The target is KhpA, an RNA-binding protein from an Armatimonadota bacterium. Its site for this antibody Fv spans helices, a strand and neighbouring loops.

Target sequence: MGYGEFVEYCVKGLVANPEAVDIEVIEEGDAYVVRIKTDPEDVGKVIGKNGRLITAIRSIVSAAAEKKGEKAFVKVLTDSDE

Starting design: VH: EVQLVESGGGLVQPGGSLRLSCAASEFTFSKYFMSWVRQAPGKGLEWVSVIYLKGDTNYADSVKGRFTISRDNSKNTLYLQMNSLRAEDTGVYYCARVTASFRMYWGQGTLVTVSS VL: DIQMTQSPSSLSASVGDRVTITCQASQDVYRYLNWYQQKPGKAPKLLIFDATSLETGVPSRFSASGSGTDFTFTISSLQPEDIATYYCHQHFRLPWTFGQGTRLEIK

The two are predicted to dock like this:
Amino acid sequence: MGYGEFVEYCVKGLVANPEAVDIEVIEEGDAYVVRIKTDPEDVGKVIGKNGRLITAIRSIVSAAAEKKGEKAFVKVLTDSDE
Amino acid sequence: EVQLVESGGGLVQPGGSLRLSCAASEFTFSKYFMSWVRQAPGKGLEWVSVIYLKGDTNYADSVKGRFTISRDNSKNTLYLQMNSLRAEDTGVYYCARVTASFRMYWGQGTLVTVSS
Amino acid sequence: DIQMTQSPSSLSASVGDRVTITCQASQDVYRYLNWYQQKPGKAPKLLIFDATSLETGVPSRFSASGSGTDFTFTISSLQPEDIATYYCHQHFRLPWTFGQGTRLEIK
């Protein structure tokens, strides 16, 4: 299971509109970037109370990457991000 | 160009209240998180609160229960209601537009002075 | 809470000097770290995001590196307009925290 599949599984379980979830993994320099796009109404559900959910997702992705000798981090995107 | 203009600062006695406003223009206000960050005179920056797209909020422990962040997307305005003010709340309060990846773009600030 | 410690607290340098500021996190923040510049009497301005990426419109003399707990911010050739206080900021976990700032002056 790759970073994208893991993050997609988690995010789709957290949001009200799973059909709007778009997960893209891109390579930037020496790292993978997992880009999360959701319905704008669901962004707060991915962040979670006190940011706990996004922090947990970030922690697991980073730990999994370290085990593989890789670098990876997670970005939540909105329509206003490029 | 993104514009954030804070207002409502002033002199208030300990135990008093103030309501800060931040008027936003030149961007789609409803698509961004918004935050307040403060700076005591001669000191560093301290995050105060954030509000997400649909009204969920988080607060620094030092202001929980006393401050309330809110937004009115129809007026492109962010608010901070400050109750039970203390001397240590004195500082410049900055409004910030926050991207989903937590980059901050700041207004020029409004001064709050809490003094007897 | 994650504490961010900057070094030095202040420094003076001449125009053209290379300036280096460090930031140390009390816990791993991976690459979730930004750098802000605050000129005297002004609001902070974003210079660097995600530890190493230069914000649009920021001069190339500014750069940054690091990940995890140790981060470095560099001005390759100091200019008079770079007089400011510089802050690192972690956004890995709430509460978001800033370094105490590094005040930079021109000799």
């Amino acid at each position: 299971m790759g970073y994208g599949e893991f993050v997609e599984y988690c995010v789709k379980g957290l949001v009200a509109n799973p059909e709007a979830v778009d997960i893209e993994v891109i390579e930037e320099g020496d790292a993978y970037v997992v880009r999360i796009k959701t319905d704008p109404e669901d962004v707060g559900k991915v962040i979670g109370k006190n940011g706990r959910l996004i922090t947990a997702i970030r922690s697991i992705v980073s730990a999994a990457a370290e085990k593989k000798g890789e670098k990876a981090f997670v970005k939540v995107l909105t329509d206003s991000d490029e | 160009e993104v514009q954030l203009v804070e207002s409502g600062g002033g002199l208030v006695q300990p135990g008093g209240s103030l309501r800060l406003s931040c008027a936003a223009s030149e961007f789609t206000f409803s698509k961004y998180f918004m935050s307040w960050v403060r700076q005591a005179p001669g000191k560093g920056l301290e995050w105060v609160s954030v509000i997400y797209l649909k009204g969920d909020t988080n607060y620094a422990d030092s202001v929980k229960g006393r401050f309330t962040i809110s937004r009115d997307n129809s007026k492109n305005t962010l608010y901070l209601q400050m109750n039970s003010l203390r001397a240590e709340d004195t500082g410049v309060y900055y409004c910030a537009r926050v991207t989903a990846s937590f980059r901050m773009y700041w207004g020029q600030g409004t001064l709050v002075t809490v003094s007897s | 809470d994650i504490q961010m410690t900057q070094s030095p607290s202040s420094l003076s340098a001449s125009v053209g000097d290379r300036v280096t500021i460090t930031c140390q996190a009390s816990q791993d923040v991976y690459r979730y770290l930004n750098w802000y510049q605050q000129k005297p009497g002004k609001a902070p301005k974003l210079l660097i995001f995600d530890a190493t990426s230069l914000e649009t419109g920021v001069p190339s003399r500014f750069s940054a590196s690091g990940s995890g707990t140790d981060f470095t911010f560099t001005i390759s050739s100091l200019q008079p307009e770079d007089i400011a206080t510089y802050y690192c900021h972690q956004h890995f976990r709430l509460p978001w925290t800033f370094g105490q700032g590094t005040r930079l002056e021109i000799k």

Binder residues are marked HC (heavy chain) or LC (light chain), unmarked residues are the target's, and numbering runs sequentially along each chain. All structures and outcomes here are computed predictions, not laboratory measurements. Each candidate is made from the parent sequence, the best design so far, and replaces it only by ranking better.

Problem: What follows from L to I at position 53 of HC, in CDR-H2?

Solution: The candidate ranks worse. HC L53 rests against V43, but with isoleucine the complex cannot be modelled reliably, so contacts offer no explanation.

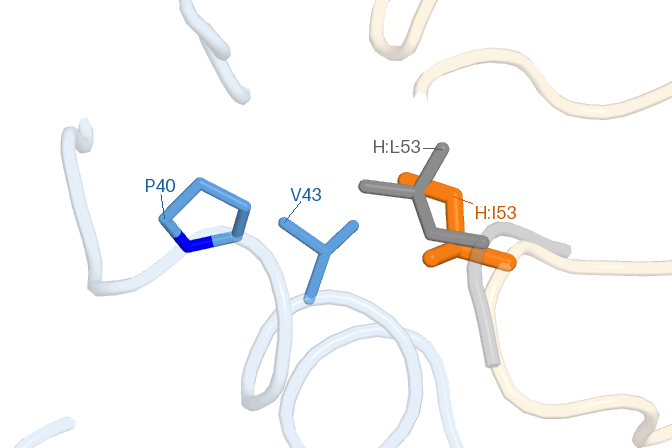
L to I at HC position 53, with the old side chain gray, the new one orange, and target P40 and V43 blue. The close-ups each come from a single predicted structure, whose polar contacts are dashed; the discussion ignores those that don't recur across predictions.

Problem: How does A to H at HC position 100 (CDR-H3) fare alongside D to W at LC position 50 (CDR-L2)?

Solution: It is a large predicted loss. HC A100 contacts V76 and LC D50 forms a salt bridge with K75, whereas the candidate has no dependable placement. Added bulk or lost charge could be responsible.

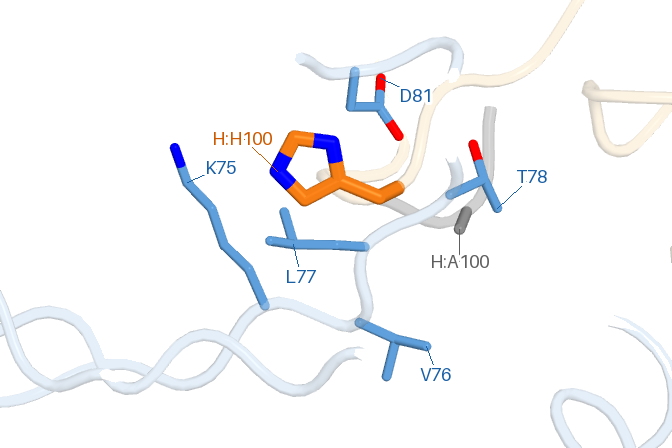
A to H at HC position 100, with K75, V76 and L77.

Problem: What about L to I at position 53 and K to G at position 54 in HC CDR-H2, plus R to L at position 31 in LC CDR-L1?

Solution: This scores far above the parent sequence, and all three mutations are kept. HC I53 reaches P40 as well as V43. HC G54 gives up lysine's salt bridge to E41 and only grazes P40 and E41. LC L31 retains F73 and adds K71, perhaps a better neighbour for leucine than for positive arginine. The binder shifts, and HC D56 hydrogen-bonds to the G44 backbone, while HC N58 releases N50 and HC R103 releases D81. Since HC I53 alone ranks worse, the gain seems to need at least one of its companions.

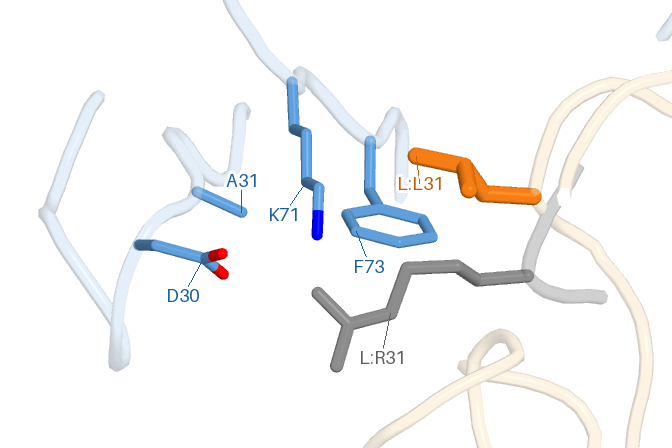
R to L at LC position 31, with K71 and F73.

Problem: What comes of Y to F at position 32 (CDR-L1) and D to E at position 50, both in LC?

Solution: The pair is predicted to be very damaging. LC Y32 lies against R58 and F73 and hydrogen-bonds to the V74 backbone, while LC D50 meets F73 and K75. No trustworthy complex emerges afterwards. The missing hydroxyl and the longer acid are both plausible causes.

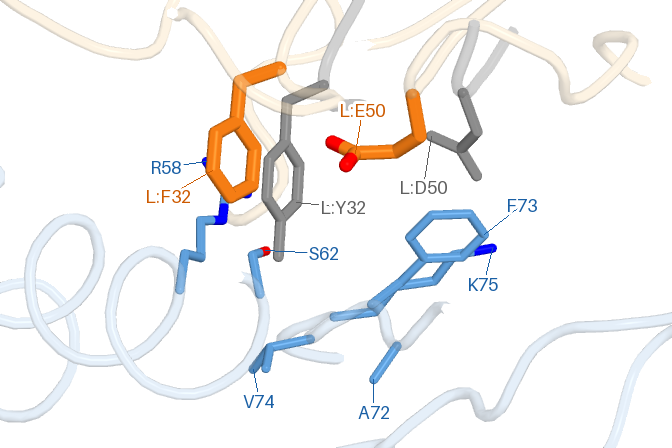
Y to F at LC position 32 and D to E at LC position 50, with R58, F73, V74 and K75.

Problem: In LC, how do Y to F at position 30 and L to I at position 31 (CDR-L1) combine with T to L at position 52 (CDR-L2)?

Solution: They rank far worse. LC Y30 touches S59, S62 and E66, but phenylalanine keeps only S62. LC I31 loses K71, and LC L52 has no steady partner. The binder moves, breaking the bond from HC D56 to G44. No single mutation can be blamed.

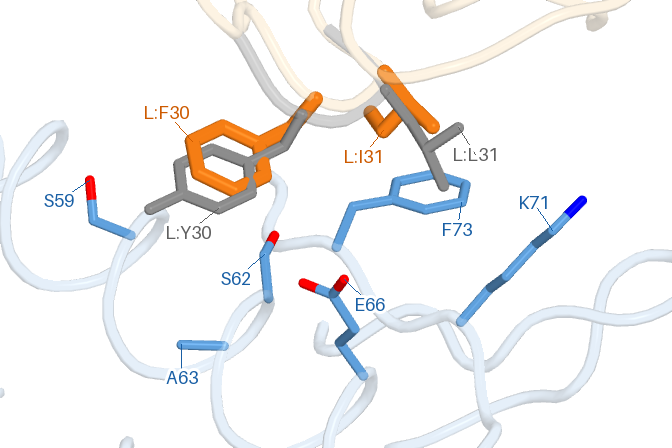
Y to F at LC position 30 and L to I at LC position 31, with S59, S62, E66 and K71.

Problem: What does Y to V at LC position 30 do alone?

Solution: It underperforms badly in silico. Valine loses S59 and E66 and merely brushes S62 and A72, and the repositioned binder also loses LC L31's contact with K71. A short side chain probably cannot span this helical surface as tyrosine does.

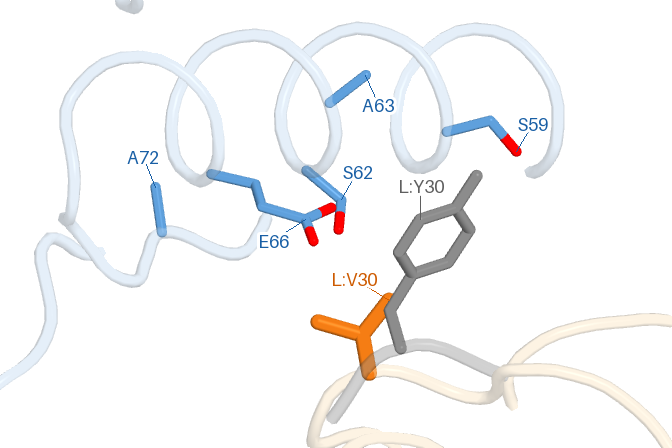
Y to V at LC position 30, with S59, S62, E66 and A72.

Problem: How does H to Y at LC position 91, in CDR-L3, compare?

Solution: It is a predicted gain and is carried forward. The backbone hydrogen bond to R58 persists, and tyrosine adds packing against that residue. The larger ring may offer more surface to arginine's long side chain.

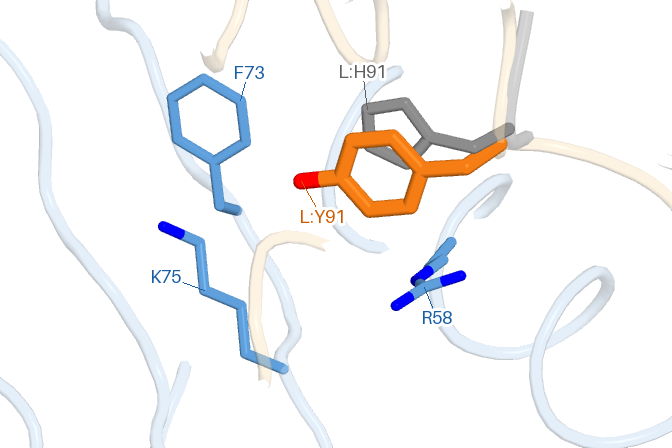
H to Y at LC position 91, with R58, F73 and K75.

Problem: What is the effect of S to T at HC position 101, in CDR-H3?

Solution: The candidate scores below the parent sequence. Serine hydrogen-bonds to K75, whereas threonine only leans on it. HC A100 also loses K75, although HC F33 gains V76. The extra methyl group may disturb the hydrogen bond's geometry.

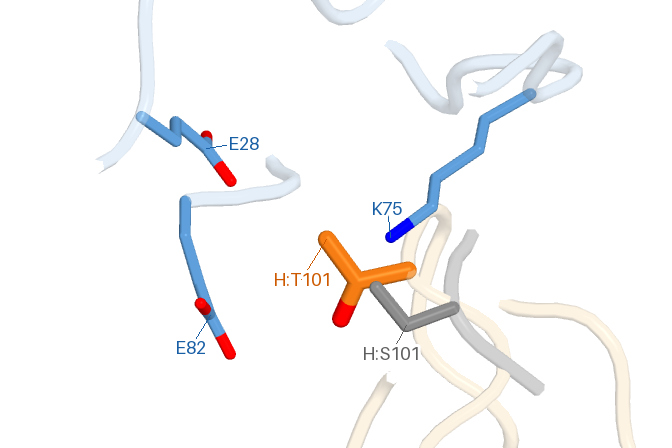
S to T at HC position 101, with E28, K75 and E82.

Problem: What happens with G to M at position 54 and S to E at position 101, both in HC?

Solution: The predicted loss is large. HC M54 presses on G44, and HC E101 contacts V76 instead of bonding to K75. The binder shifts, with HC F33 leaving V43 and T78 for I47. Either larger side chain might force this rearrangement.

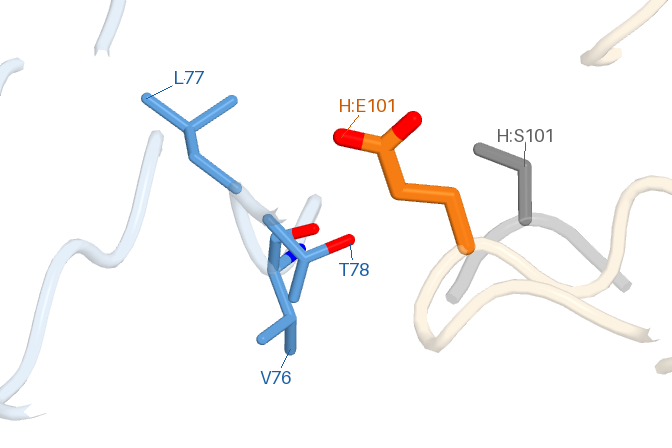
S to E at HC position 101, with V76, L77 and T78, the old binder overlaid on the new pose.

Problem: How does Y to F at LC position 32 fare by itself?

Solution: It ranks far worse, and no reliable complex is found. Phenylalanine retains the ring that meets R58 and F73 and lacks only the hydroxyl, which suggests that the hydrogen bond to the V74 backbone is an anchor.

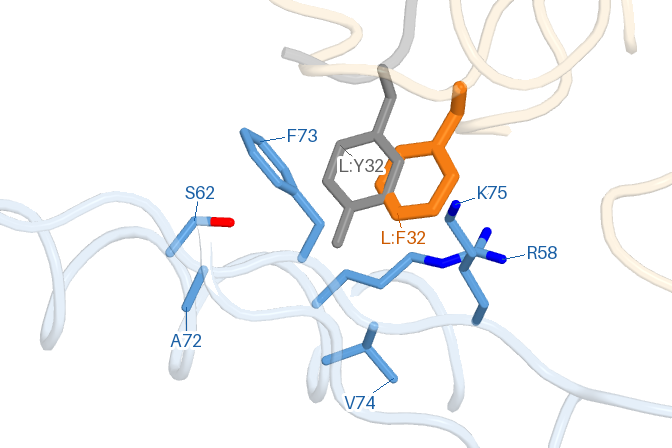
Y to F at LC position 32, with R58, F73 and V74.

Problem: What results from G to E at HC position 54?

Solution: It is predicted to be strongly damaging. Where glycine skims P40 and E41, glutamate sits against G44, and the displaced binder loses contacts from HC K31 to D79, HC F33 to T78 and HC Y52 to V43. Repulsion from E41 may contribute, but the similar shift in the methionine candidate points to limited room.

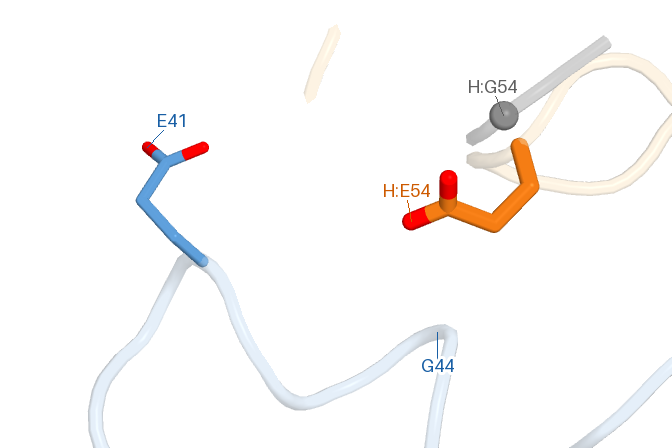
G to E at HC position 54, with E41 and G44, the old binder overlaid on the new pose.

Problem: Where does Y to F at HC position 52 (CDR-H2) rank when joined by Y to R at position 30 and L to P at position 31 of LC?

Solution: It scores far below the parent sequence. HC F52 keeps I47 but loses V43. LC R30 hydrogen-bonds to S62 and trades E66 for F73, while LC P31 loses K71 as the binder shifts. Proline may distort the loop, but the effects cannot be separated.

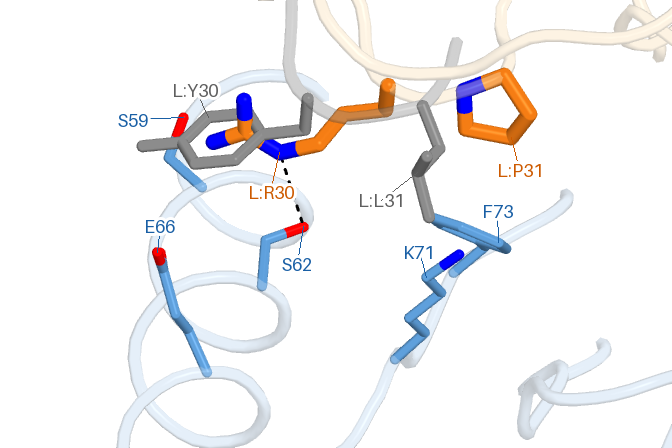
Y to R at LC position 30 and L to P at LC position 31, with S62, E66, K71 and F73.

Problem: In LC, what do V to I at position 29 (CDR-L1) and R to F at position 93 (CDR-L3) bring?

Solution: They are predicted to be advantageous, and both stay. LC position 29 has no lasting target contact before or after, and LC F93 touches T55 just as arginine does. These contacts do not explain the gain.

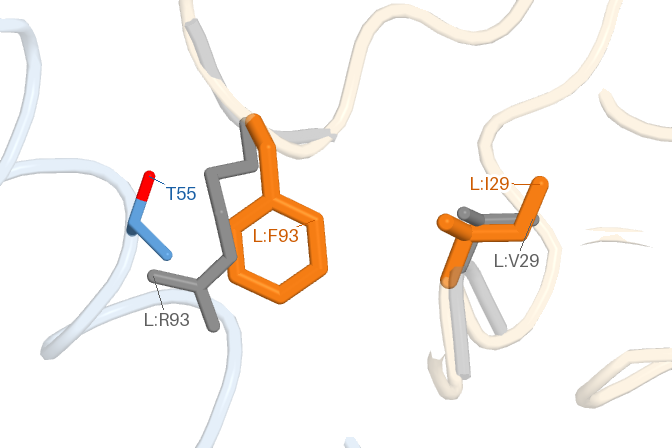
R to F at LC position 93 and V to I at LC position 29, with T55.

Problem: What about K to Y at position 31 and F to L at position 33 in HC CDR-H1, with D to F at LC position 50?

Solution: The candidate underperforms heavily in silico. HC K31's backbone bonds to T78 and D79 give way to tyrosine contacts with P40 and E41. HC L33 loses V43 and T78 and scarcely reaches I47. LC F50 meets target V33, F73 and K75 but cannot form the salt bridge. The shifted binder's new contacts apparently fail to compensate.

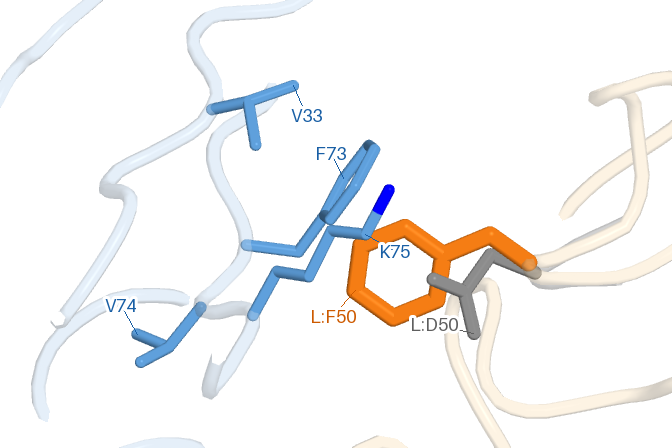
D to F at LC position 50, with target V33, F73 and K75, the old binder overlaid on the new pose.

Problem: How does T to I at HC position 28, in CDR-H1, perform?

Solution: It is predicted to be tolerated, ranking about level, and is not adopted. Neither side chain steadily engages the target.

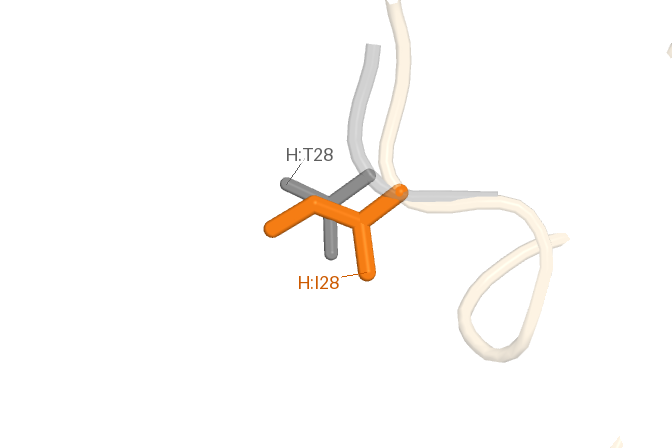
T to I at HC position 28, with no target residue near enough to draw.

Problem: What follows from F to I at HC position 102, in CDR-H3?

Solution: It outperforms the parent sequence in silico and is kept. Neither residue holds a stable target contact here, and LC Y91 loses its backbone bond to R58, so the contacts leave this gain unexplained.

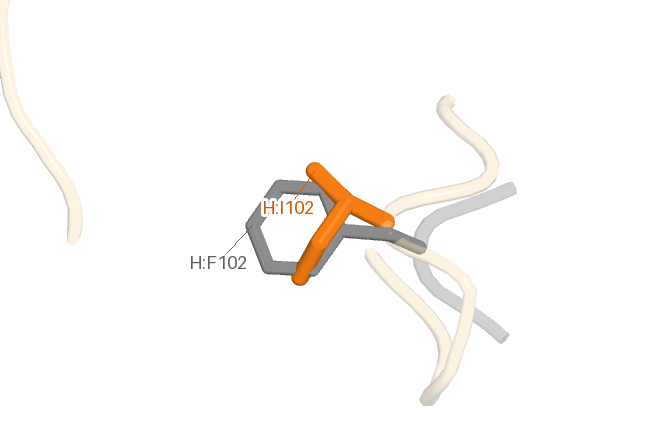
F to I at HC position 102, with no target residue close enough to appear.

This candidate is the overall best, ranking far above the start with a confidently predicted interface: VH: EVQLVESGGGLVQPGGSLRLSCAASEFTFSKYFMSWVRQAPGKGLEWVSVIYIGGDTNYADSVKGRFTISRDNSKNTLYLQMNSLRAEDTGVYYCARVTASIRMYWGQGTLVTVSS VL: DIQMTQSPSSLSASVGDRVTITCQASQDIYLYLNWYQQKPGKAPKLLIFDATSLETGVPSRFSASGSGTDFTFTISSLQPEDIATYYCHQYFFLPWTFGQGTRLEIK

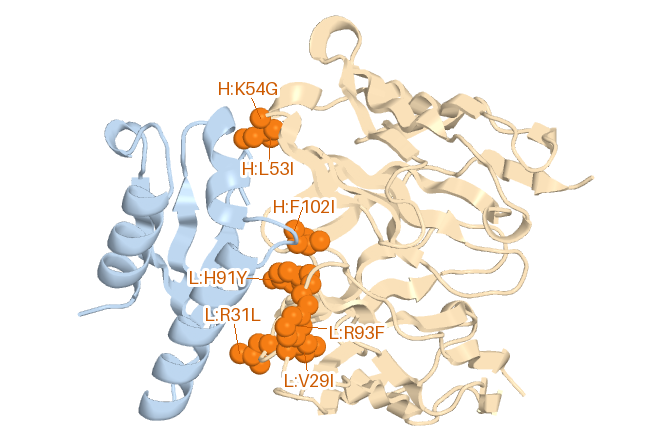
The final complex, with the target pale blue, the binder pale orange and side chains that differ from the start as orange spheres.

Against KhpA, the predictions favor precise polar partners along the strand: LC Y32 with its hydroxyl for the V74 backbone, and acidic LC D50 and small HC S101 for K75. Beside them, they favor nonpolar LC L31 against K71 and F73, and aromatic rings along the helix, with LC Y30 at S62 and E66 and LC F92 and LC F93 around T55. Tyrosine at LC position 91 and isoleucine at HC position 102 are also preferred.

Around V43, the modelled interface rests on hydrophobic packing by HC F33, HC Y52 and HC I53, flanked by hydrogen bonds from HC D56 to the G44 backbone and from the HC K31 backbone to D79. The predictions argue against long side chains replacing HC G54, a short one at LC position 30, and even conservative mutations that remove the hydrogen bonds to V74 or K75.